# Side-chain swaps in a nanobody against a four-helix bundle protein

A histidine stands among aspartates and an arginine on one helix of our target, a four-helix bundle protein from a Deltaproteobacteria bacterium. Our binder, a nanobody, meets this surface with its three CDR loops and part of its framework. Every structure and effect described here is a computed prediction that no measurement has verified.

Target sequence: MTALTRPALGGGGAASRAKELQVQNFQCYQLSIGAVRMVRPLIERIEVHDRDLGRQLRRCVSSVPLNVAEGSRSAGRNRQARYANAMGSARESTACLETAEALGYLGADELPVAVDRLDHIVAILFRLCR

Starting nanobody: QVQLQESGGGLVQAGGSLRLSCAASGFTVEDYNMGWYRQAPGKEREFVAWINFGDRTYYADSVKGRFTISRDNAKNTVYLQMNSLKPEDTAVYYCARHDIFSESGKFYWGQGTQVTVSS

In silico complex, binder last:
């Protein structure tokens, strides 16, 4: 699966596209749950220093899989709105992590795995919104 | 299968420069976030630099302002430009890619390239 340079969608009829959307949504949901698992210990460490920042990160990272799940059960504008919310929450999660690093609560070495996961989630959601 | 091959290491005097290369096969570097780690004798492998899809970069505090990570998508290669080298930069340098589908956050690693900075 590539998020930026390869077509995620086949050229086919309505049934073929619907199946491709289902596969991408399922992959996105799995990645987003994995992101929550990866971020959880970082939240706990941030909260030692800054309860408000940790709470914000918990809220936005958990919002990602919830909006992906709602989008998968929605159509049209409602689906697009849910996927856009999931994208925004994923980007905000990255910003929370970067802010925590800038404030010295995390080392830069603790960002790549979680940020990589969040970046891929955003890329998939971007394709799903088109 | 994912393979990463580092090159460009060597012996250099303090203050000097080196450029490391990481040639990738089995995937397209443009599609993945990638980075460099290093390991000195008797120490744990430590983060050096990371580059995201959109070319956003992160650096360890010890290398900020001296090292630059970049990539050449046409050559499927990631680089680490190392300037103002210090003896403390002496280590084996590893190219890395995250295994996105691993729950444990495992990395694919190259074999490493030795950088030795003499005083």
């Amino acid at each position: 699966m590539t998020a930026l340079t390869r077509p995620a969608l086949g050229g086919g009829g309505a049934a073929s596209r619907a199946k491709e959307l289902q596969v991408q949504n399922f992959q996105c949901y799995q990645l987003s749950i994995g992101a929550v698992r990866m971020v959880r210990p970082l939240i706990e460490r941030i909260e030692v220093h800054d309860r408000d920042l940790g709470r914000q990160l918990r809220r936005c990272v958990s919002s990602v899989p919830l909006n992906v799940a709602e989008g998968s059960r929605s159509a049209g504008r409602n689906r697009q709105a849910r996927y856009a919310n999931a994208m925004g929450s994923a980007r905000e999660s990255t910003a929370c992590l970067e802010t925590a690093e800038a404030l010295g609560y995390l080392g830069a070495d603790e960002l790549p795995v979680a940020v990589d996961r969040l970046d891929h989630i955003v890329a998939i959601l971007f394709r799903l919104c088109r | 299968q994912v393979q990463l091959q580092e090159s460009g290491g060597g012996l250099v005097q303090a203050g000097g420069s080196l450029r490391l290369s990481c040639a990738a096969s089995g995937f397209t570097v443009e599609d993945y976030n990638m980075g460099w780690y290093r390991q000195a004798p008797g120490k744990e492998r430590e983060f050096v630099a990371w580059i995201n899809f959109g070319d956003r970069t992160y650096y360890a505090d010890s290398v900020k302002g001296r090292f630059t990570i970049s990539r050449d998508n046409a050559k499927n290669t990631v680089y680490l430009q190392m300037n103002s080298l210090k003896p403390e930069d002496t280590a084996v340098y590893y190219c890395a890619r995250h295994d996105i589908f691993s729950e444990s956050g495992k990395f694919y690693w190259g074999q490493g390239t030795q950088v030795t900075v003499s005083s």

Numbering runs sequentially along each chain and follows no antibody scheme. Each mutant is made from, and compared with, the current lead, meaning the best design so far.

## Val29Phe

Val29Phe seems to enhance predicted affinity. Neither valine nor the larger phenylalanine holds a lasting contact with the target from this CDR1 position, but the binder's nearby Tyr32 now rests against target His120. The new ring may therefore act indirectly, by shaping the loop. This mutant becomes the current lead.

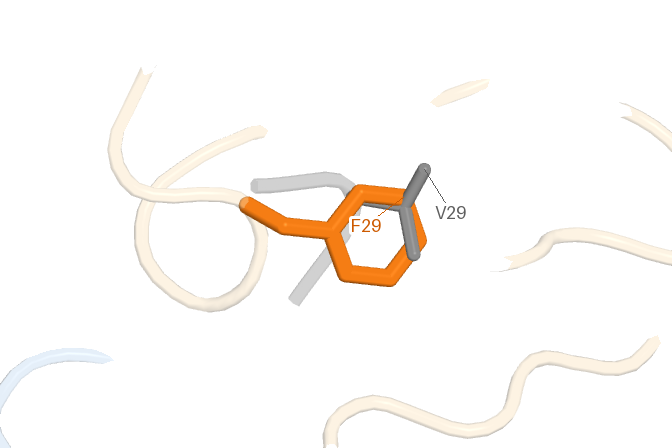
Val29Phe has no target residue close enough to draw; close-ups show the old side chain in gray, the new in orange and any target residues in blue. Here and below, any dashes link polar atoms that lie close in one sampled model; some don't hold up in repeat predictions, and the text doesn't count them.

## Ile100Val

Where Ile100Val is made, the binder's modelled affinity climbs. In CDR3, isoleucine lies against target Leu31 and His120. Valine, one carbon smaller, gives up Leu31 and fits against target Asp116, Arg117 and His120, while the backbone hydrogen bond to Arg117 persists. The shorter side chain plausibly seats the loop more snugly on this helix. We keep the swap.

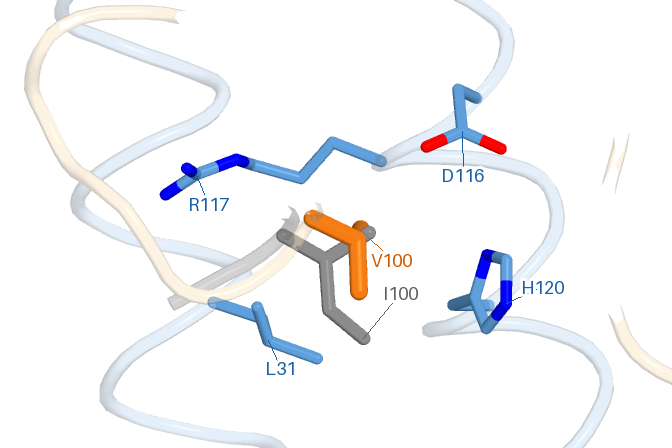
Ile100Val with target Leu31, Asp116, Arg117 and His120.

## Asn33Ala

Taken on its own, Asn33Ala is predicted to favor binding. The CDR1 asparagine hydrogen-bonds to target Asp116 and Asp119, whereas alanine only grazes Asp116. Hydrogen bonds are not automatically a net gain, because polar groups must shed water and find room to form them. Here those costs may outweigh the benefit. Alanine joins the current lead.

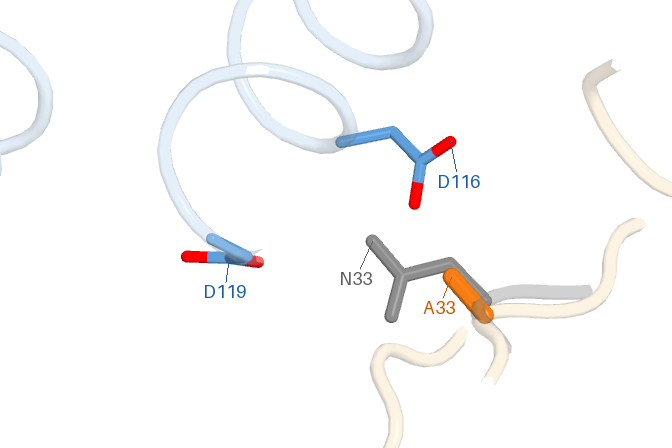
Asn33Ala with target Asp116 and Asp119.

## Tyr59Arg

With Tyr59Arg, binding to the target holds steady, per the model. Tyrosine and arginine alike merely brush target Ala108 from this CDR2 position, which probably explains why a new positive charge matters so little. The current lead retains tyrosine.

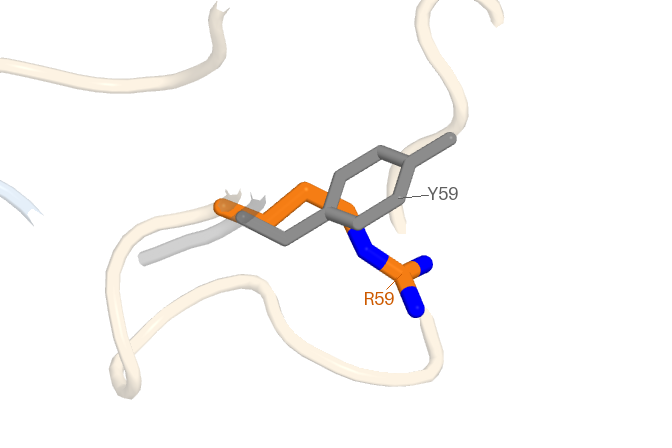
Tyr59Arg, with no target residue near enough to be shown.

## Tyr32Glu

Tyr32Glu gives a worse predicted binder. The CDR1 tyrosine leans on target His120, while glutamate instead forms a salt bridge with target Arg6. Binder Ala33 and Arg56 also gain packing, against target Asp116 and Val115 respectively. These gains apparently cannot offset losing the ring, or perhaps bringing another negative charge toward an acidic surface. Tyrosine stays.

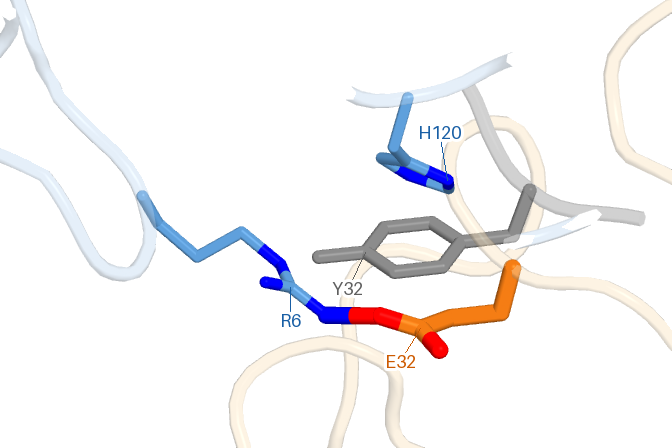
Tyr32Glu with target Arg6 and His120.

## Ala33Trp

Ala33Trp seems to diminish computed affinity sharply. Alanine makes only glancing contact with target Asp116, and the tryptophan mutant cannot be placed reliably on the target, so we have no new contacts to read. A reasonable inference is that the bulky indole does not fit at this CDR1 position. We keep alanine.

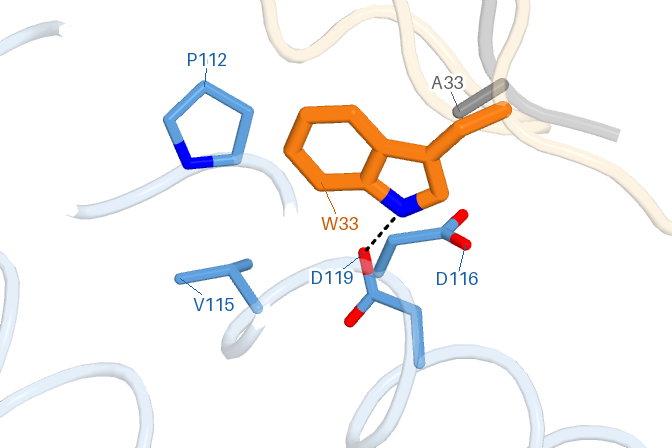
Ala33Trp with target Pro112, Val115, Asp116 and Asp119.

## Gly54Ile

Where Gly54Ile is made, predicted affinity climbs. Glycine has no persistent partner here in CDR2, but isoleucine reaches target Asp119. Its neighbors gain too: binder Asn52 hydrogen-bonds to target Asp116, and binder Arg56 and Tyr58 settle against target Val115 and Pro112 respectively.

In exchange, binder Tyr32 leaves target His120, and binder His98 loses its hydrogen bond and packing with target Asp116. A better-seated CDR2 seems to outweigh those losses, and this mutant becomes the current lead.

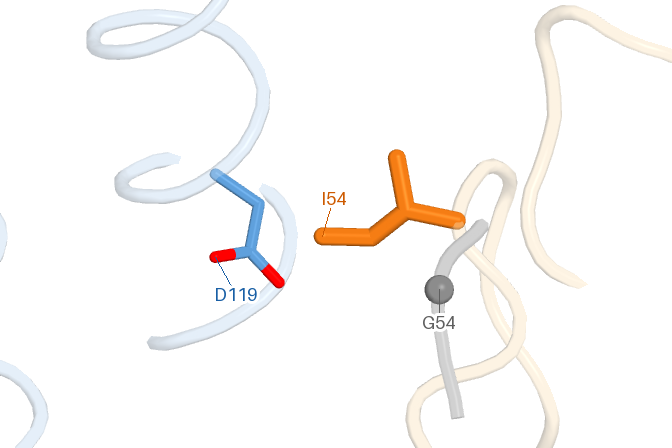
Gly54Ile with target Asp119.

## His98Trp

Taken on its own, His98Trp appears binding-neutral in the model. The CDR3 histidine touches target Val113, and tryptophan extends that contact to Asp116. Binder Trp50 also picks up target Val113, but the salt bridge from binder Glu103 to target Arg37 disappears. Gains and losses may simply cancel, and the swap is not carried forward.

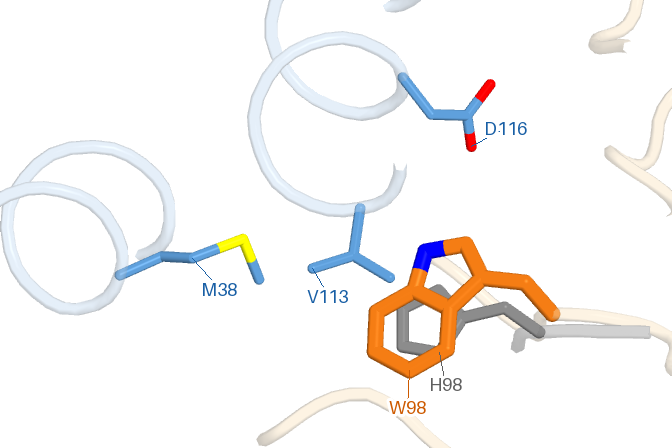
His98Trp with target Met38, Val113 and Asp116.

## Arg56Lys

With Arg56Lys, binding drops, per the model. This CDR2 arginine forms salt bridges with both Glu98 and Asp119 of the target and lies against its Val115. Lysine engages only Asp119. Three other binder contacts go as well: Asn52 with target Asp116, Tyr58's packing against target Glu98, and Lys64 with target Glu101.

Since the charge is unchanged, the likely difference is arginine's longer reach and broad guanidinium group, which can span two carboxylates. Arginine remains.

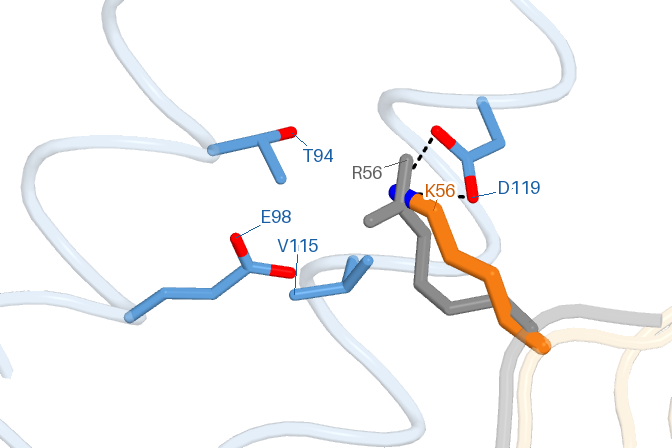
Arg56Lys with target Thr94, Glu98, Val115 and Asp119.

## Phe53Leu

Phe53Leu makes a much worse binder, by prediction. The CDR2 phenylalanine covers target Asp119, His120 and Ala123, while leucine retains only Asp119. Target Asp116 gains contacts with binder Ala33 and His98 but loses its hydrogen bond to binder Asn52. Hydrophobicity alone seems insufficient, and a broad, flat ring probably suits this patch of helix better. The current lead keeps phenylalanine.

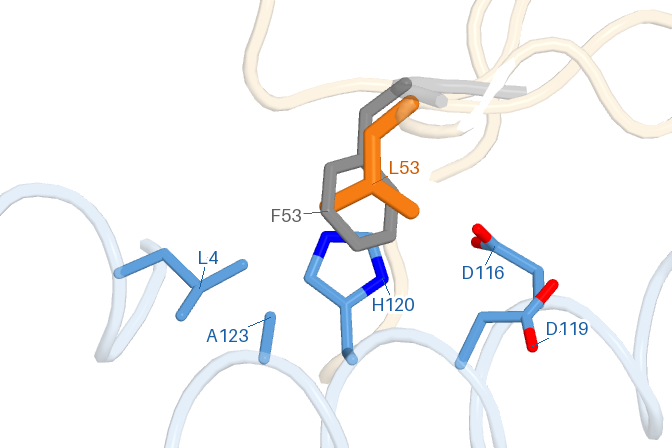
Phe53Leu with target Leu4, Asp116, Asp119, His120 and Ala123.

## Ala33His

Ala33His seems to diminish modelled affinity. Histidine presses against target Asp116, which alanine only skims, but two CDR3 contacts vanish: binder Val100 with target His120, and binder Glu103 with target Arg37. Asparagine, histidine and tryptophan all fare worse than alanine here, suggesting that space is limited. Alanine stays.

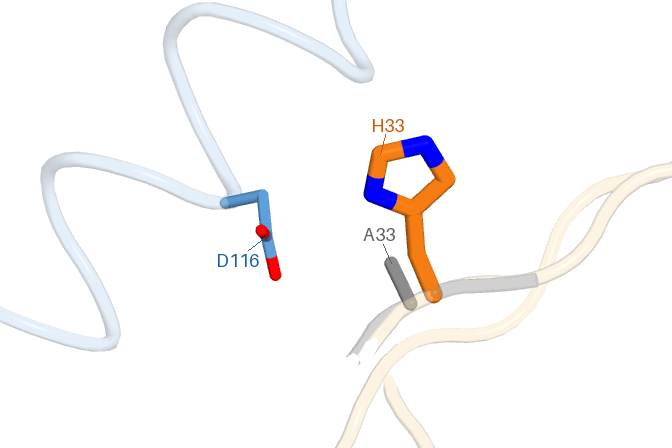
Ala33His with target Asp116.

## Ser102Gly

Where Ser102Gly is made, expected affinity is preserved. The CDR3 serine's backbone hydrogen bond to target Arg117 gives way to faint contacts with target Met38, Val113 and Arg117. Binder Asp31, Phe47 and His98 also lose contacts with target His120, Pro112 and Val113 respectively. The contacts do not explain why this costs so little. The current lead is unchanged.

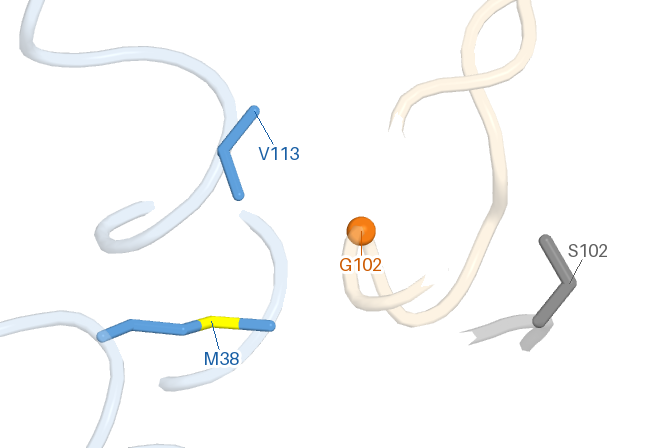
Ser102Gly, with the old binder laid onto the new pose, beside target Met38 and Val113.

## His98Gly

Taken on its own, His98Gly is predicted to be binding-neutral. Removing this CDR3 side chain removes its contact with target Val113, and nothing replaces it. Glycine, histidine and tryptophan perform about equally, so the side chain probably contributes little. Histidine is retained.

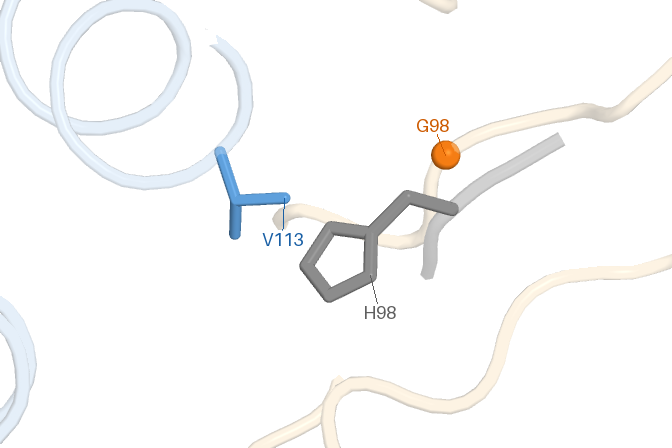
His98Gly with target Val113.

## Phe107His

With Phe107His, computed binding holds steady. The CDR3 phenylalanine rests on target Val113, whereas the more polar histidine finds no stable partner. Binder His98 meanwhile gains contact with target Pro112. Either that compensates or the original contact is worth little. We do not carry the swap forward.

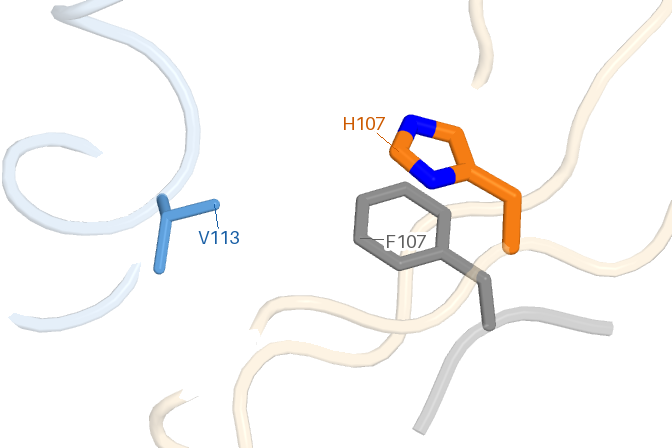
Phe107His with target Val113.

## Arg56Asn

Arg56Asn yields a far worse predicted binder. Arginine's salt bridges to target Glu98 and Asp119 and its packing against Val115 are replaced by a hydrogen bond to Asp119. Binder Asn52 also loses its bond to target Asp116, and binder Tyr58 its packing against target Glu98. The order of arginine, then lysine, then asparagine suggests that both reach and positive charge count. Arginine stays.

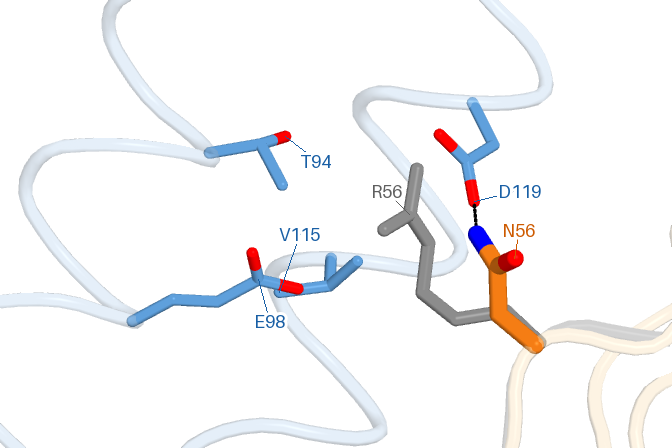
Arg56Asn with target Thr94, Glu98, Val115 and Asp119.

## Phe53Asn

Phe53Asn seems to diminish predicted affinity greatly. Small, polar asparagine keeps none of the ring's contacts with target Asp119, His120 and Ala123. Target Asp116 again trades its hydrogen bond with binder Asn52 for contacts with binder His98. As with leucine, lost coverage of the helix is the likely cause, and phenylalanine is retained.

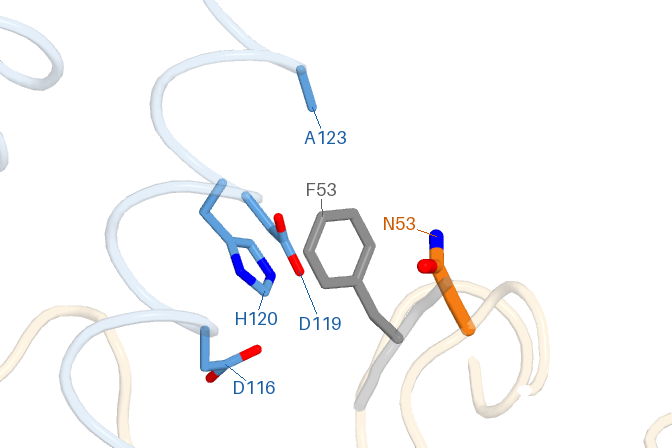
Phe53Asn with target Asp116, Asp119, His120 and Ala123.

## Val29Phe, Asn33Ala, Gly54Ile and Ile100Val together

The best design in the series carries these four swaps and is predicted to bind far better than the starting nanobody, through a confidently modelled interface.

Final sequence: QVQLQESGGGLVQAGGSLRLSCAASGFTFEDYAMGWYRQAPGKEREFVAWINFIDRTYYADSVKGRFTISRDNAKNTVYLQMNSLKPEDTAVYYCARHDVFSESGKFYWGQGTQVTVSS

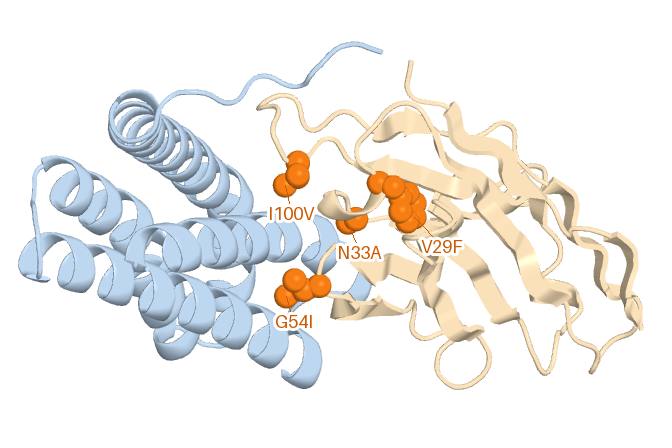
The whole final complex, with the target in pale blue, the binder in pale orange and side chains that differ from the start as orange spheres.

## What this target wants from a binder

The predictions favor an interface anchored by CDR2. Binder position 53 calls for an aromatic ring across target Asp119, His120 and Ala123, and position 56 for an arginine spanning target Glu98 and Asp119. Isoleucine at 54 adds packing beside them. Binder Phe47, Trp50, Asn52 and Tyr58 also contact the target, although no swap tests their importance.

Elsewhere in the binder, the predictions favor a small alanine at 33, valine over isoleucine at 100, and phenylalanine at 29, probably for loop shape. Positions 59, 98, 102 and 107 tolerate the swaps tried without benefiting from them.

The changes to avoid, by these predictions, are adding bulk at 33, placing glutamate at 32, replacing the ring at 53 with a smaller side chain, and exchanging the arginine at 56, even for lysine.